Researcher: The binder covers a surface of strands, helices and loops on a GIY-YIG nuclease superfamily protein from Alphaproteobacteria.

The target is: MRVDESRCTAAYIMASRRHGTLYTGSALDLIPRVGDHKQGVGSKFVAKYGVTKLVWFEQFMSEARDREYEIKHWNRDWKVELIERSNPDWNDLFPVLSGAELPRRRSGS

The starting minibinder, 81 residues long, is: MSEEKRKKALELIKKAIKEQGKEKDKQIQKMLEAAEKAPPEDFLFALYLLLAVFQIKAAGNEKNLREAIKISREALKIVRQ

Co-folded model of the target and the binder:
């Protein structure tokens, strides 16, 4: 139904680095969208400023676009607090979420 | 954080994993194990990642996604108190 197509299921924040440049977005399918950003084809802003780390996201049934709108109008300190509440080290979430696990250096796999 | 809150949050997600038939999912099991072994300072992030992956894997089924979101918010609420 239209509910499925009209739903962005995720709101997210991308960052260039810890406390770097931030980009707020929403997507129906988070993983392909963040993949586009990392390949430089998702947004001119992201490509220009190297905003390629996925540092925060939240899933929704229907409110992700509203959440995106809200967050993008927050001051920077509020966005930083939101990120650090769950991800204090600003780790890139994308490798884990995409199912890509990098080989461990010591494990020989 | 208290061990009681940690255990309660992990029990919630384990039950949800079982109810959605994802007990044999290798990524979920690996991440569940990592959350179970995480030192206290890393537990919230490990739990956040586990819940995030569970939600991503549920996204293709509306009922499963709704339940995954609900359980995720409940588990995080428990540990953030």

Modeller: Every structure and outcome here is computed rather than measured, with designs judged at their predicted interface.

Researcher: How does binding shift, if at all, with Q27A/M31F/E62Q/R80K?

Modeller: It is predicted to shift sharply downward, with no reliable placement on the target. Originally, binder Gln27 hydrogen-bonds to the backbone of target Val96, and binder Arg80 to target Ser86. Alanine cannot make the first bond, though any of the four mutations could contribute.

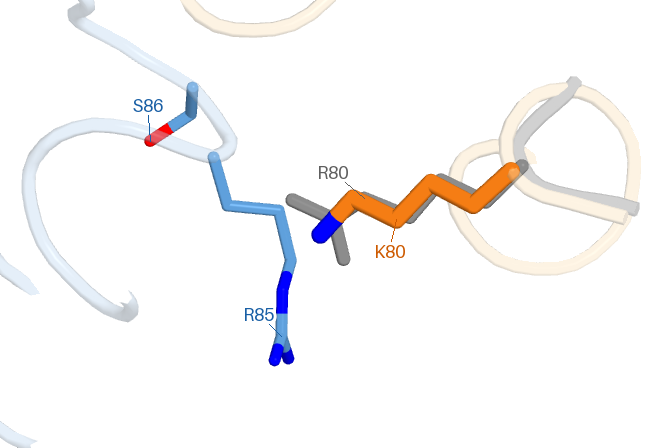
R80K beside target Arg85 and Ser86, with the old side chain gray, the new one orange and target residues blue. Throughout, dashed lines are the polar contacts of just the one model drawn; the discussion ignores those that don't recur across predictions.

Researcher: What would you anticipate from F45R/V53T/Q55A/E62A?

Modeller: A large predicted decline, and an uncertain binding position. Binder Phe45 lies against target Asn87, Asn91 and Leu93. A charge beside that leucine may be unfavorable, but its effect isn't isolated.

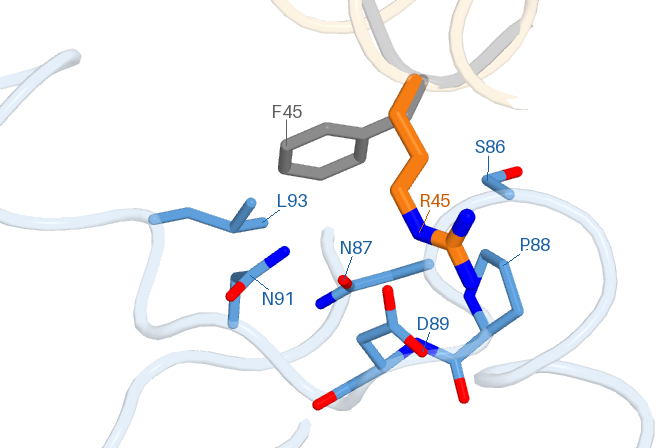
F45R overlaid on the earlier pose, near target Asn87, Asn91 and Leu93.

Researcher: Is E62K/R66K stronger or weaker than the running best?

Modeller: Neither, it is predicted to be on par, so the starting design stays. Both lysines touch target Met61, as their predecessors do, suggesting this contact tolerates either charge.

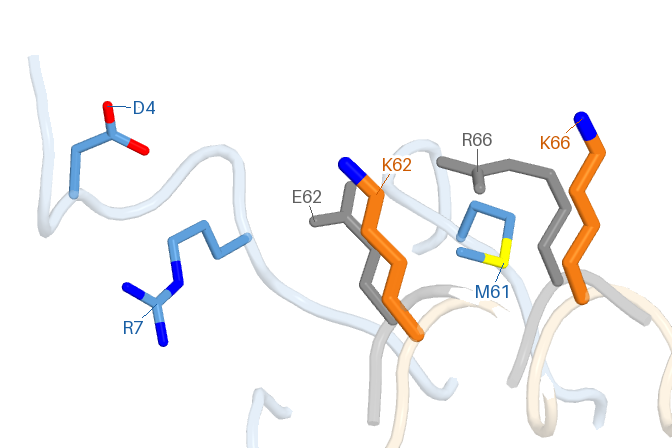
E62K/R66K with target Asp4, Arg7 and Met61.

Researcher: Is A34K/F45S/A52G/E62K expected to enhance or reduce affinity?

Modeller: It is expected to enhance it, and becomes the running best. Binder Ser45 gives up the phenylalanine's contacts and only grazes target Ser86 and Pro88, while binder Gly52 loosens contact with target Phe57. Binder Lys62 stays against target Met61, and binder Lys34 has no lasting partner. Smaller side chains may let the helix settle better, but the contacts don't explain the gain.

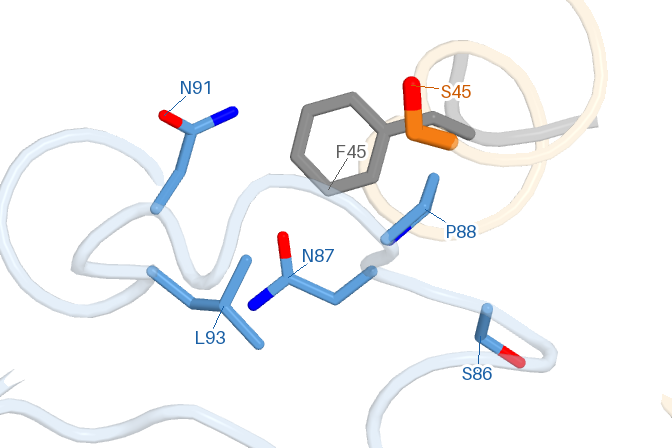
F45S with target Ser86, Asn87, Pro88, Asn91 and Leu93.

Researcher: Is Q27M/Y48R/L49F/L65I an upgrade?

Modeller: No, a major predicted downgrade, without a dependable pose. In the running best, binder Tyr48 hydrogen-bonds to the backbone of target Phe57 and, together with binder Leu49, covers target Phe57, Leu93 and Val96. Charge and extra bulk plausibly disrupt this hydrophobic patch.

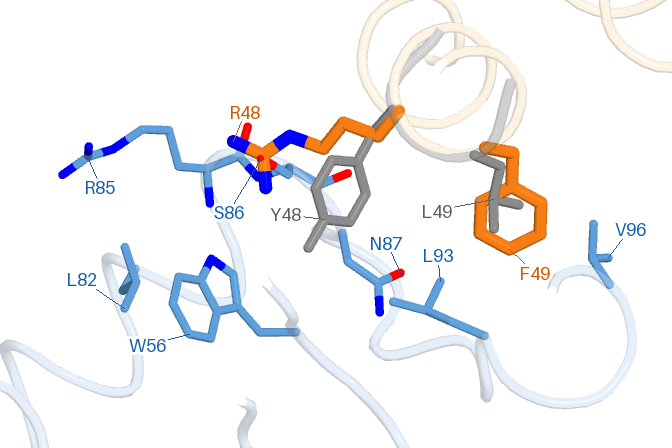
Y48R/L49F overlaid on the earlier pose, near target Trp56, Ser86, Leu93 and Val96.

Researcher: Does binding shift with L44Y/A59Q?

Modeller: It shifts upward in the prediction, and both mutations carry forward. Binder Tyr44 rests on target Arg85 and Ser86, which leucine only brushes. Unlike alanine, binder Gln59 reaches target Arg7 and Cys8, hydrogen-bonding to the Cys8 backbone and to target Glu101. The backbones of binder Gly52 and Gly60 also gain bonds to target Gln59 and Ser6, respectively. These additions apparently outweigh losses such as binder Arg80's hydrogen bond.

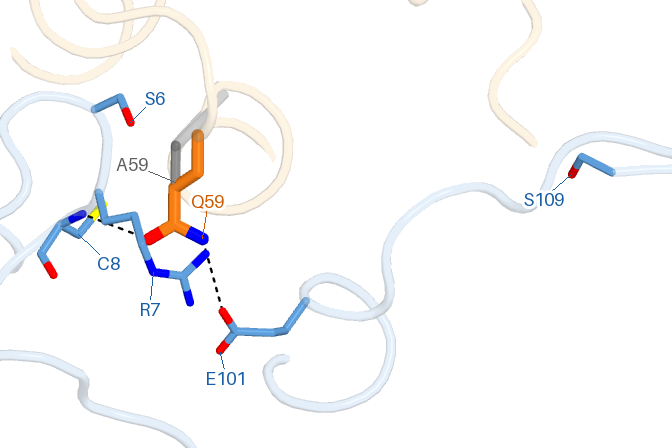
A59Q with target Ser6, Arg7, Cys8 and Glu101.

Researcher: What outcome would you expect from I56Y/N61Q/L65H/I69V?

Modeller: A steep predicted decline. Binder Ile56 sits against target Leu97, Ala100 and Glu101, whereas tyrosine meets target Ile31 instead. Binder His65 loses the target's Ser6 to Cys8 loop, and the shorter binder Val69 scarcely reaches target Phe60 and Met61. Nonpolar packing seems to suffer in several places.

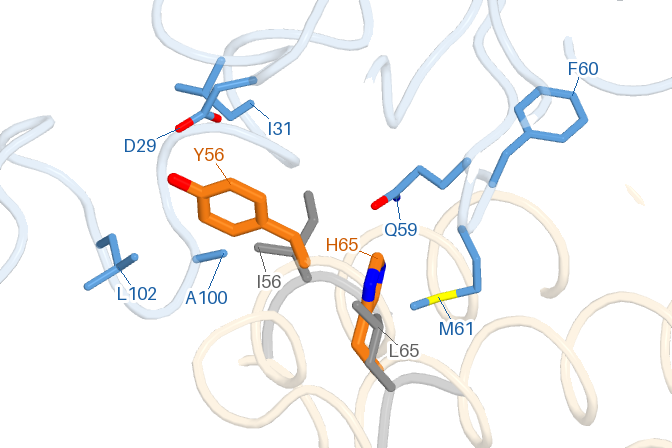
I56Y/L65H with target Ile31, Met61 and Ala100.

Researcher: Is K34A/S45F/Q59A/K62E a stronger or weaker binder?

Modeller: Weaker, by prediction. Binder Phe45 regains its original contacts, but binder Ala59 loses both of glutamine's hydrogen bonds. In the running best, binder Lys62 forms a salt bridge with target Glu5, which a like-charged glutamate cannot do.

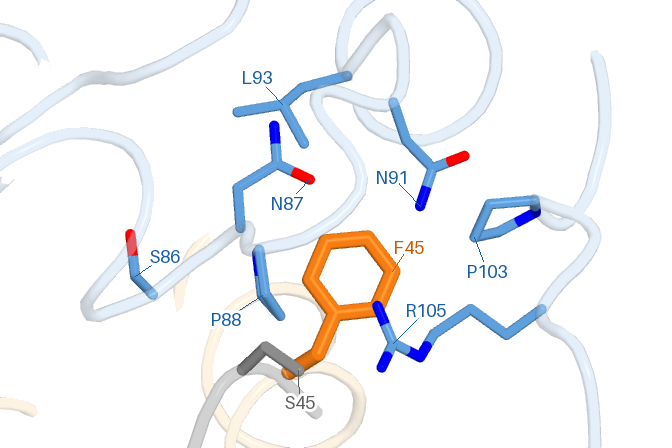
S45F with target Ser86, Asn87, Asn91 and Leu93.

Researcher: Should Y44L/S45F/G52A/K62E enhance or reduce affinity?

Modeller: It is expected to reduce it greatly. Binder Leu44 only skims target Arg85, binder Ala52 touches target Phe57 but loses the backbone bond to target Gln59, and the salt bridge to target Glu5 goes. Keeping the binder's Gln59 is not enough to offset these reversions.

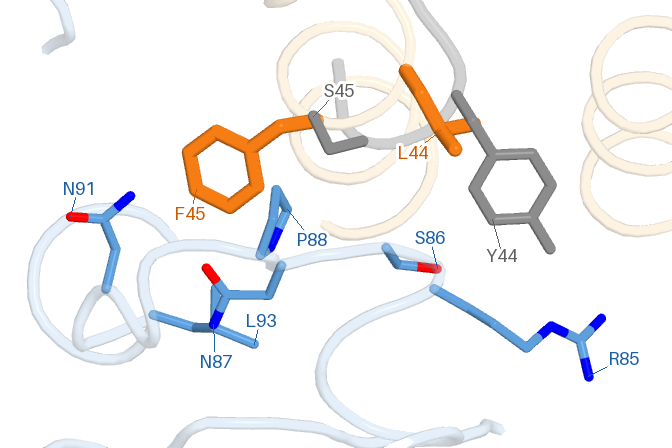
Y44L/S45F with target Arg85, Ser86, Asn87 and Leu93.

Researcher: Would S45F/K57Y/G60T/R66W be an upgrade?

Modeller: No, a predicted downgrade, and the binder shifts. Its Tyr57 loses target Ala100 and its Thr60 loses the backbone bond to target Ser6, perhaps because that loop needs glycine's flexibility. Binder Trp66 still touches target Met61, while binder Phe45 again trades target Ser86 for its original partners.

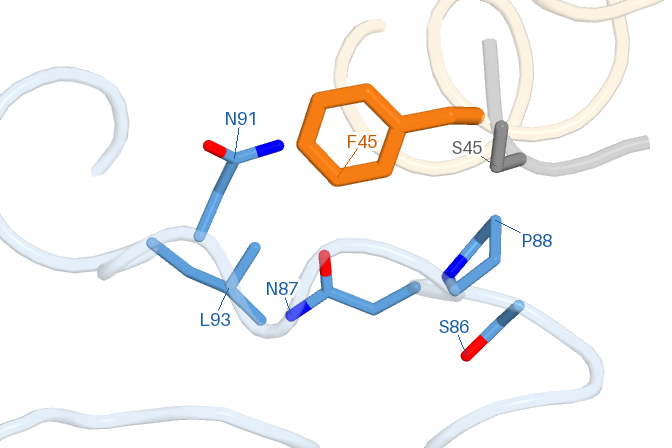
S45F near target Ser86, Pro88, Asn91 and Leu93.

Researcher: Which way, if any, does Q27T/Q55W move binding?

Modeller: Far downward in the prediction, leaving no trustworthy pose. The two binder glutamines hydrogen-bond to the target's Val96 backbone and Gln59, respectively. Threonine may be too short for the first role, and tryptophan too bulky for the second.

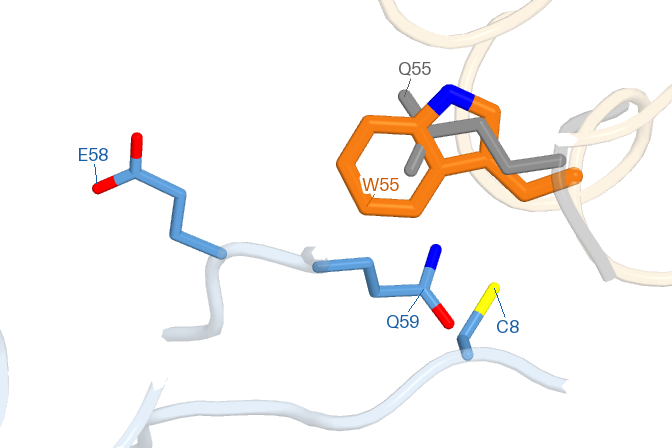
Q55W overlaid on the earlier pose, near target Cys8, Glu58 and Gln59.

Researcher: What do you anticipate for M31G/L65I?

Modeller: A large computed decline, with a displaced pose. Binder Gly31 has no side chain to replace methionine against target Val96. Binder Ile65 keeps target Cys8 and Met61 but loses target Ser6 and Arg7, possibly because it branches closer to the backbone than leucine.

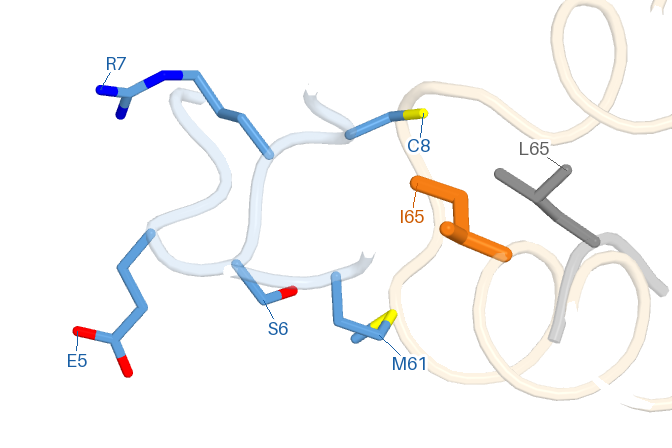
L65I with target Ser6, Arg7, Cys8 and Met61.

Researcher: Is the M31S/Y48F design stronger or weaker than the running best?

Modeller: Much weaker, as modelled, and the pose moves. Binder Phe48 still lies on target Phe57 and Ser86, but lacks the hydroxyl for the backbone hydrogen bond. Binder Ser31 hardly reaches target Val96. Either loss could be responsible.

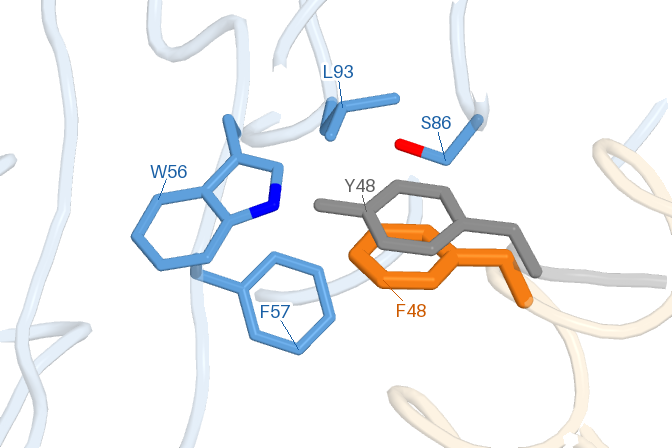
Y48F with target Trp56, Phe57, Ser86 and Leu93.

Researcher: Is Q27W/S45N/V53E/K62Y expected to be affinity-enhancing or affinity-reducing?

Modeller: Expected to be strongly reducing. The binder docks differently, and its positions 27, 45 and 53 lose their contacts. Binder Tyr62 meets target Asn91, Asp92 and Val96 instead of target Glu5, which probably reflects the changed docking more than a useful new anchor.

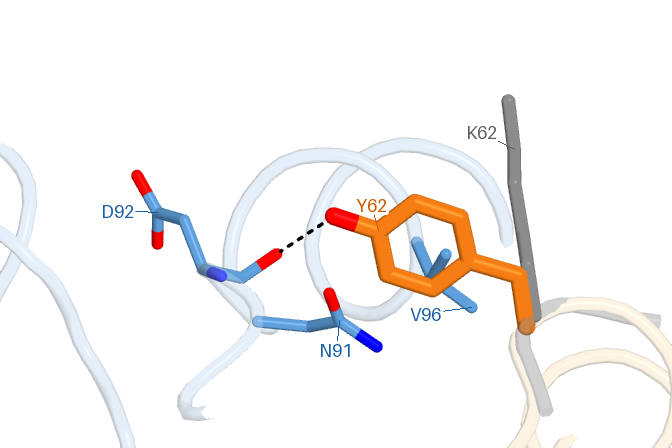
K62Y with target Asn91, Asp92 and Val96, the old binder overlaid on the new pose.

Researcher: Does Y44F/L65R count as an upgrade?

Modeller: No, more of a predicted sidegrade, so it isn't kept. Binder Phe44 holds target Arg85 and Ser86, suggesting the ring matters more than the hydroxyl here. Binder Arg65 gains a hydrogen bond to the backbone of target Phe60, perhaps balancing the contacts that it and binder Gln59 lose with target Arg7 and Cys8.

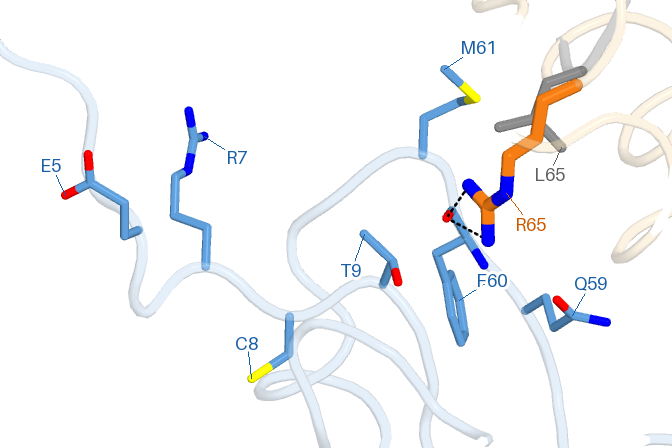
L65R with target Arg7, Cys8, Phe60 and Met61.

Researcher: How does binding respond to D25L/I69M?

Modeller: It isn't predicted to shift appreciably, and the running best stays. Binder position 25 has no stable contact either way. Binder Met69 keeps target Phe60 and Met61 and adds target Gln59, while binder Gln27's contacts and binder Arg73's salt bridge with target Glu58 drop out. Those interactions therefore seem not to be indispensable.

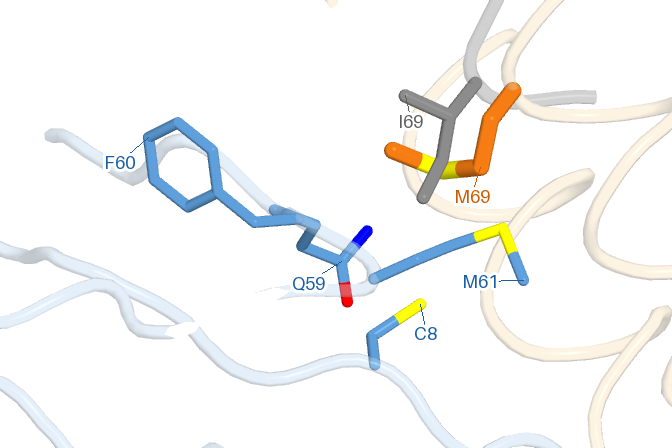
I69M with target Cys8, Gln59, Phe60 and Met61.

Researcher: What outcome would you anticipate with L49E/Q59W?

Modeller: A severe predicted decline, with no convincing docked position. Binder Leu49 nestles among target Phe57, Leu93, Val96 and Leu97, where burying a charge is probably costly. Tryptophan also lacks the amide that binder Gln59 uses for hydrogen bonding.

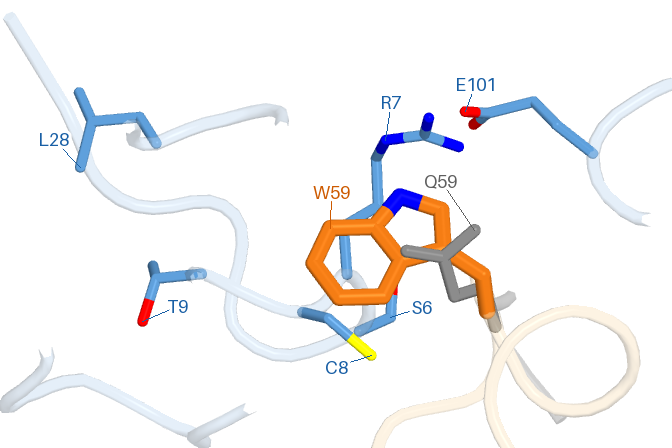
Q59W overlaid on the earlier pose, near target Arg7, Cys8 and Glu101.

Researcher: Does Y48M/K57Q come out stronger or weaker?

Modeller: Far weaker in the prediction. Binder Met48 retains target Ser86 but loses both the packing and the hydrogen bond with target Phe57, and binder Gln57 lets go of target Ala100. New contacts elsewhere apparently fail to compensate.

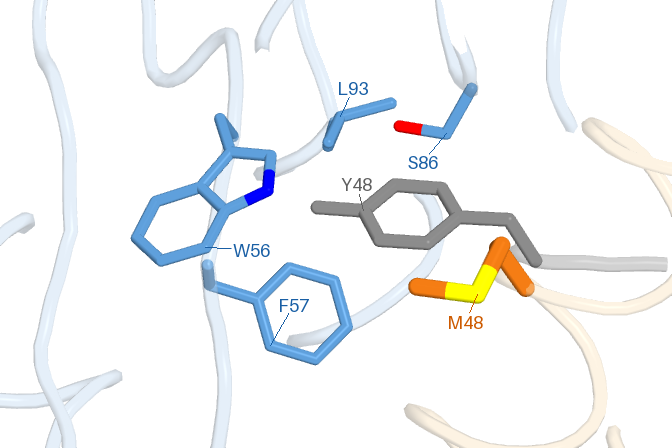
Y48M with target Trp56, Phe57, Ser86 and Leu93.

Researcher: Which design is best overall?

Modeller: The one carrying A34K/L44Y/F45S/A52G/A59Q/E62K, which has a confidently modelled interface and is predicted to bind far better than the start.

Its sequence is: MSEEKRKKALELIKKAIKEQGKEKDKQIQKMLEKAEKAPPEDFYSALYLLLGVFQIKAQGNKKNLREAIKISREALKIVRQ

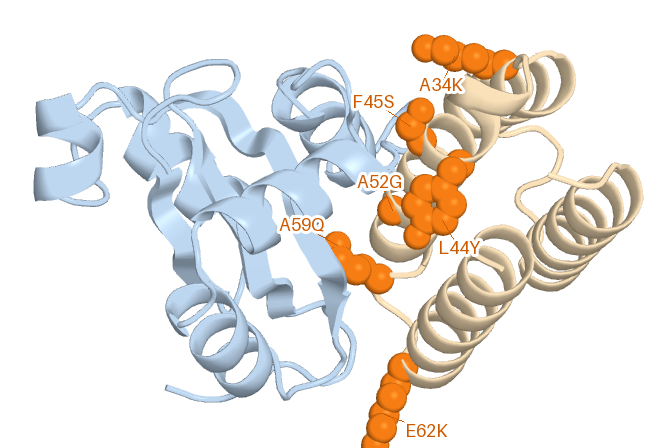
The whole final complex, with the target pale blue, the binder pale orange and side chains that differ from the start as orange spheres.

Researcher: What does this target want from a binder?

Modeller: The predictions favor a hydrophobic center surrounded by polar anchors, although mutations come in groups, so individual roles are inferred. Binder Met31, Leu49 and Ile56 supply nonpolar side chains for target Phe57, Leu93, Val96 and Leu97. Binder Tyr48 offers target Phe57 both a ring and a backbone hydrogen bond, while binder Leu65 and Ile69 cover target Met61.

Around these, the predictions favor a binder with an aromatic ring at 44, small residues at 45 and 52, glycine at 60, hydrogen-bonding glutamines at 27, 55 and 59, and lysine at 62 opposite target Glu5. Phe44, Arg65 and Met69 appear tolerated in the binder. The predictions argue against putting charge into the hydrophobic center, shrinking binder Met31, replacing binder Tyr48, restoring binder Phe45, or swapping those glutamines for tryptophan.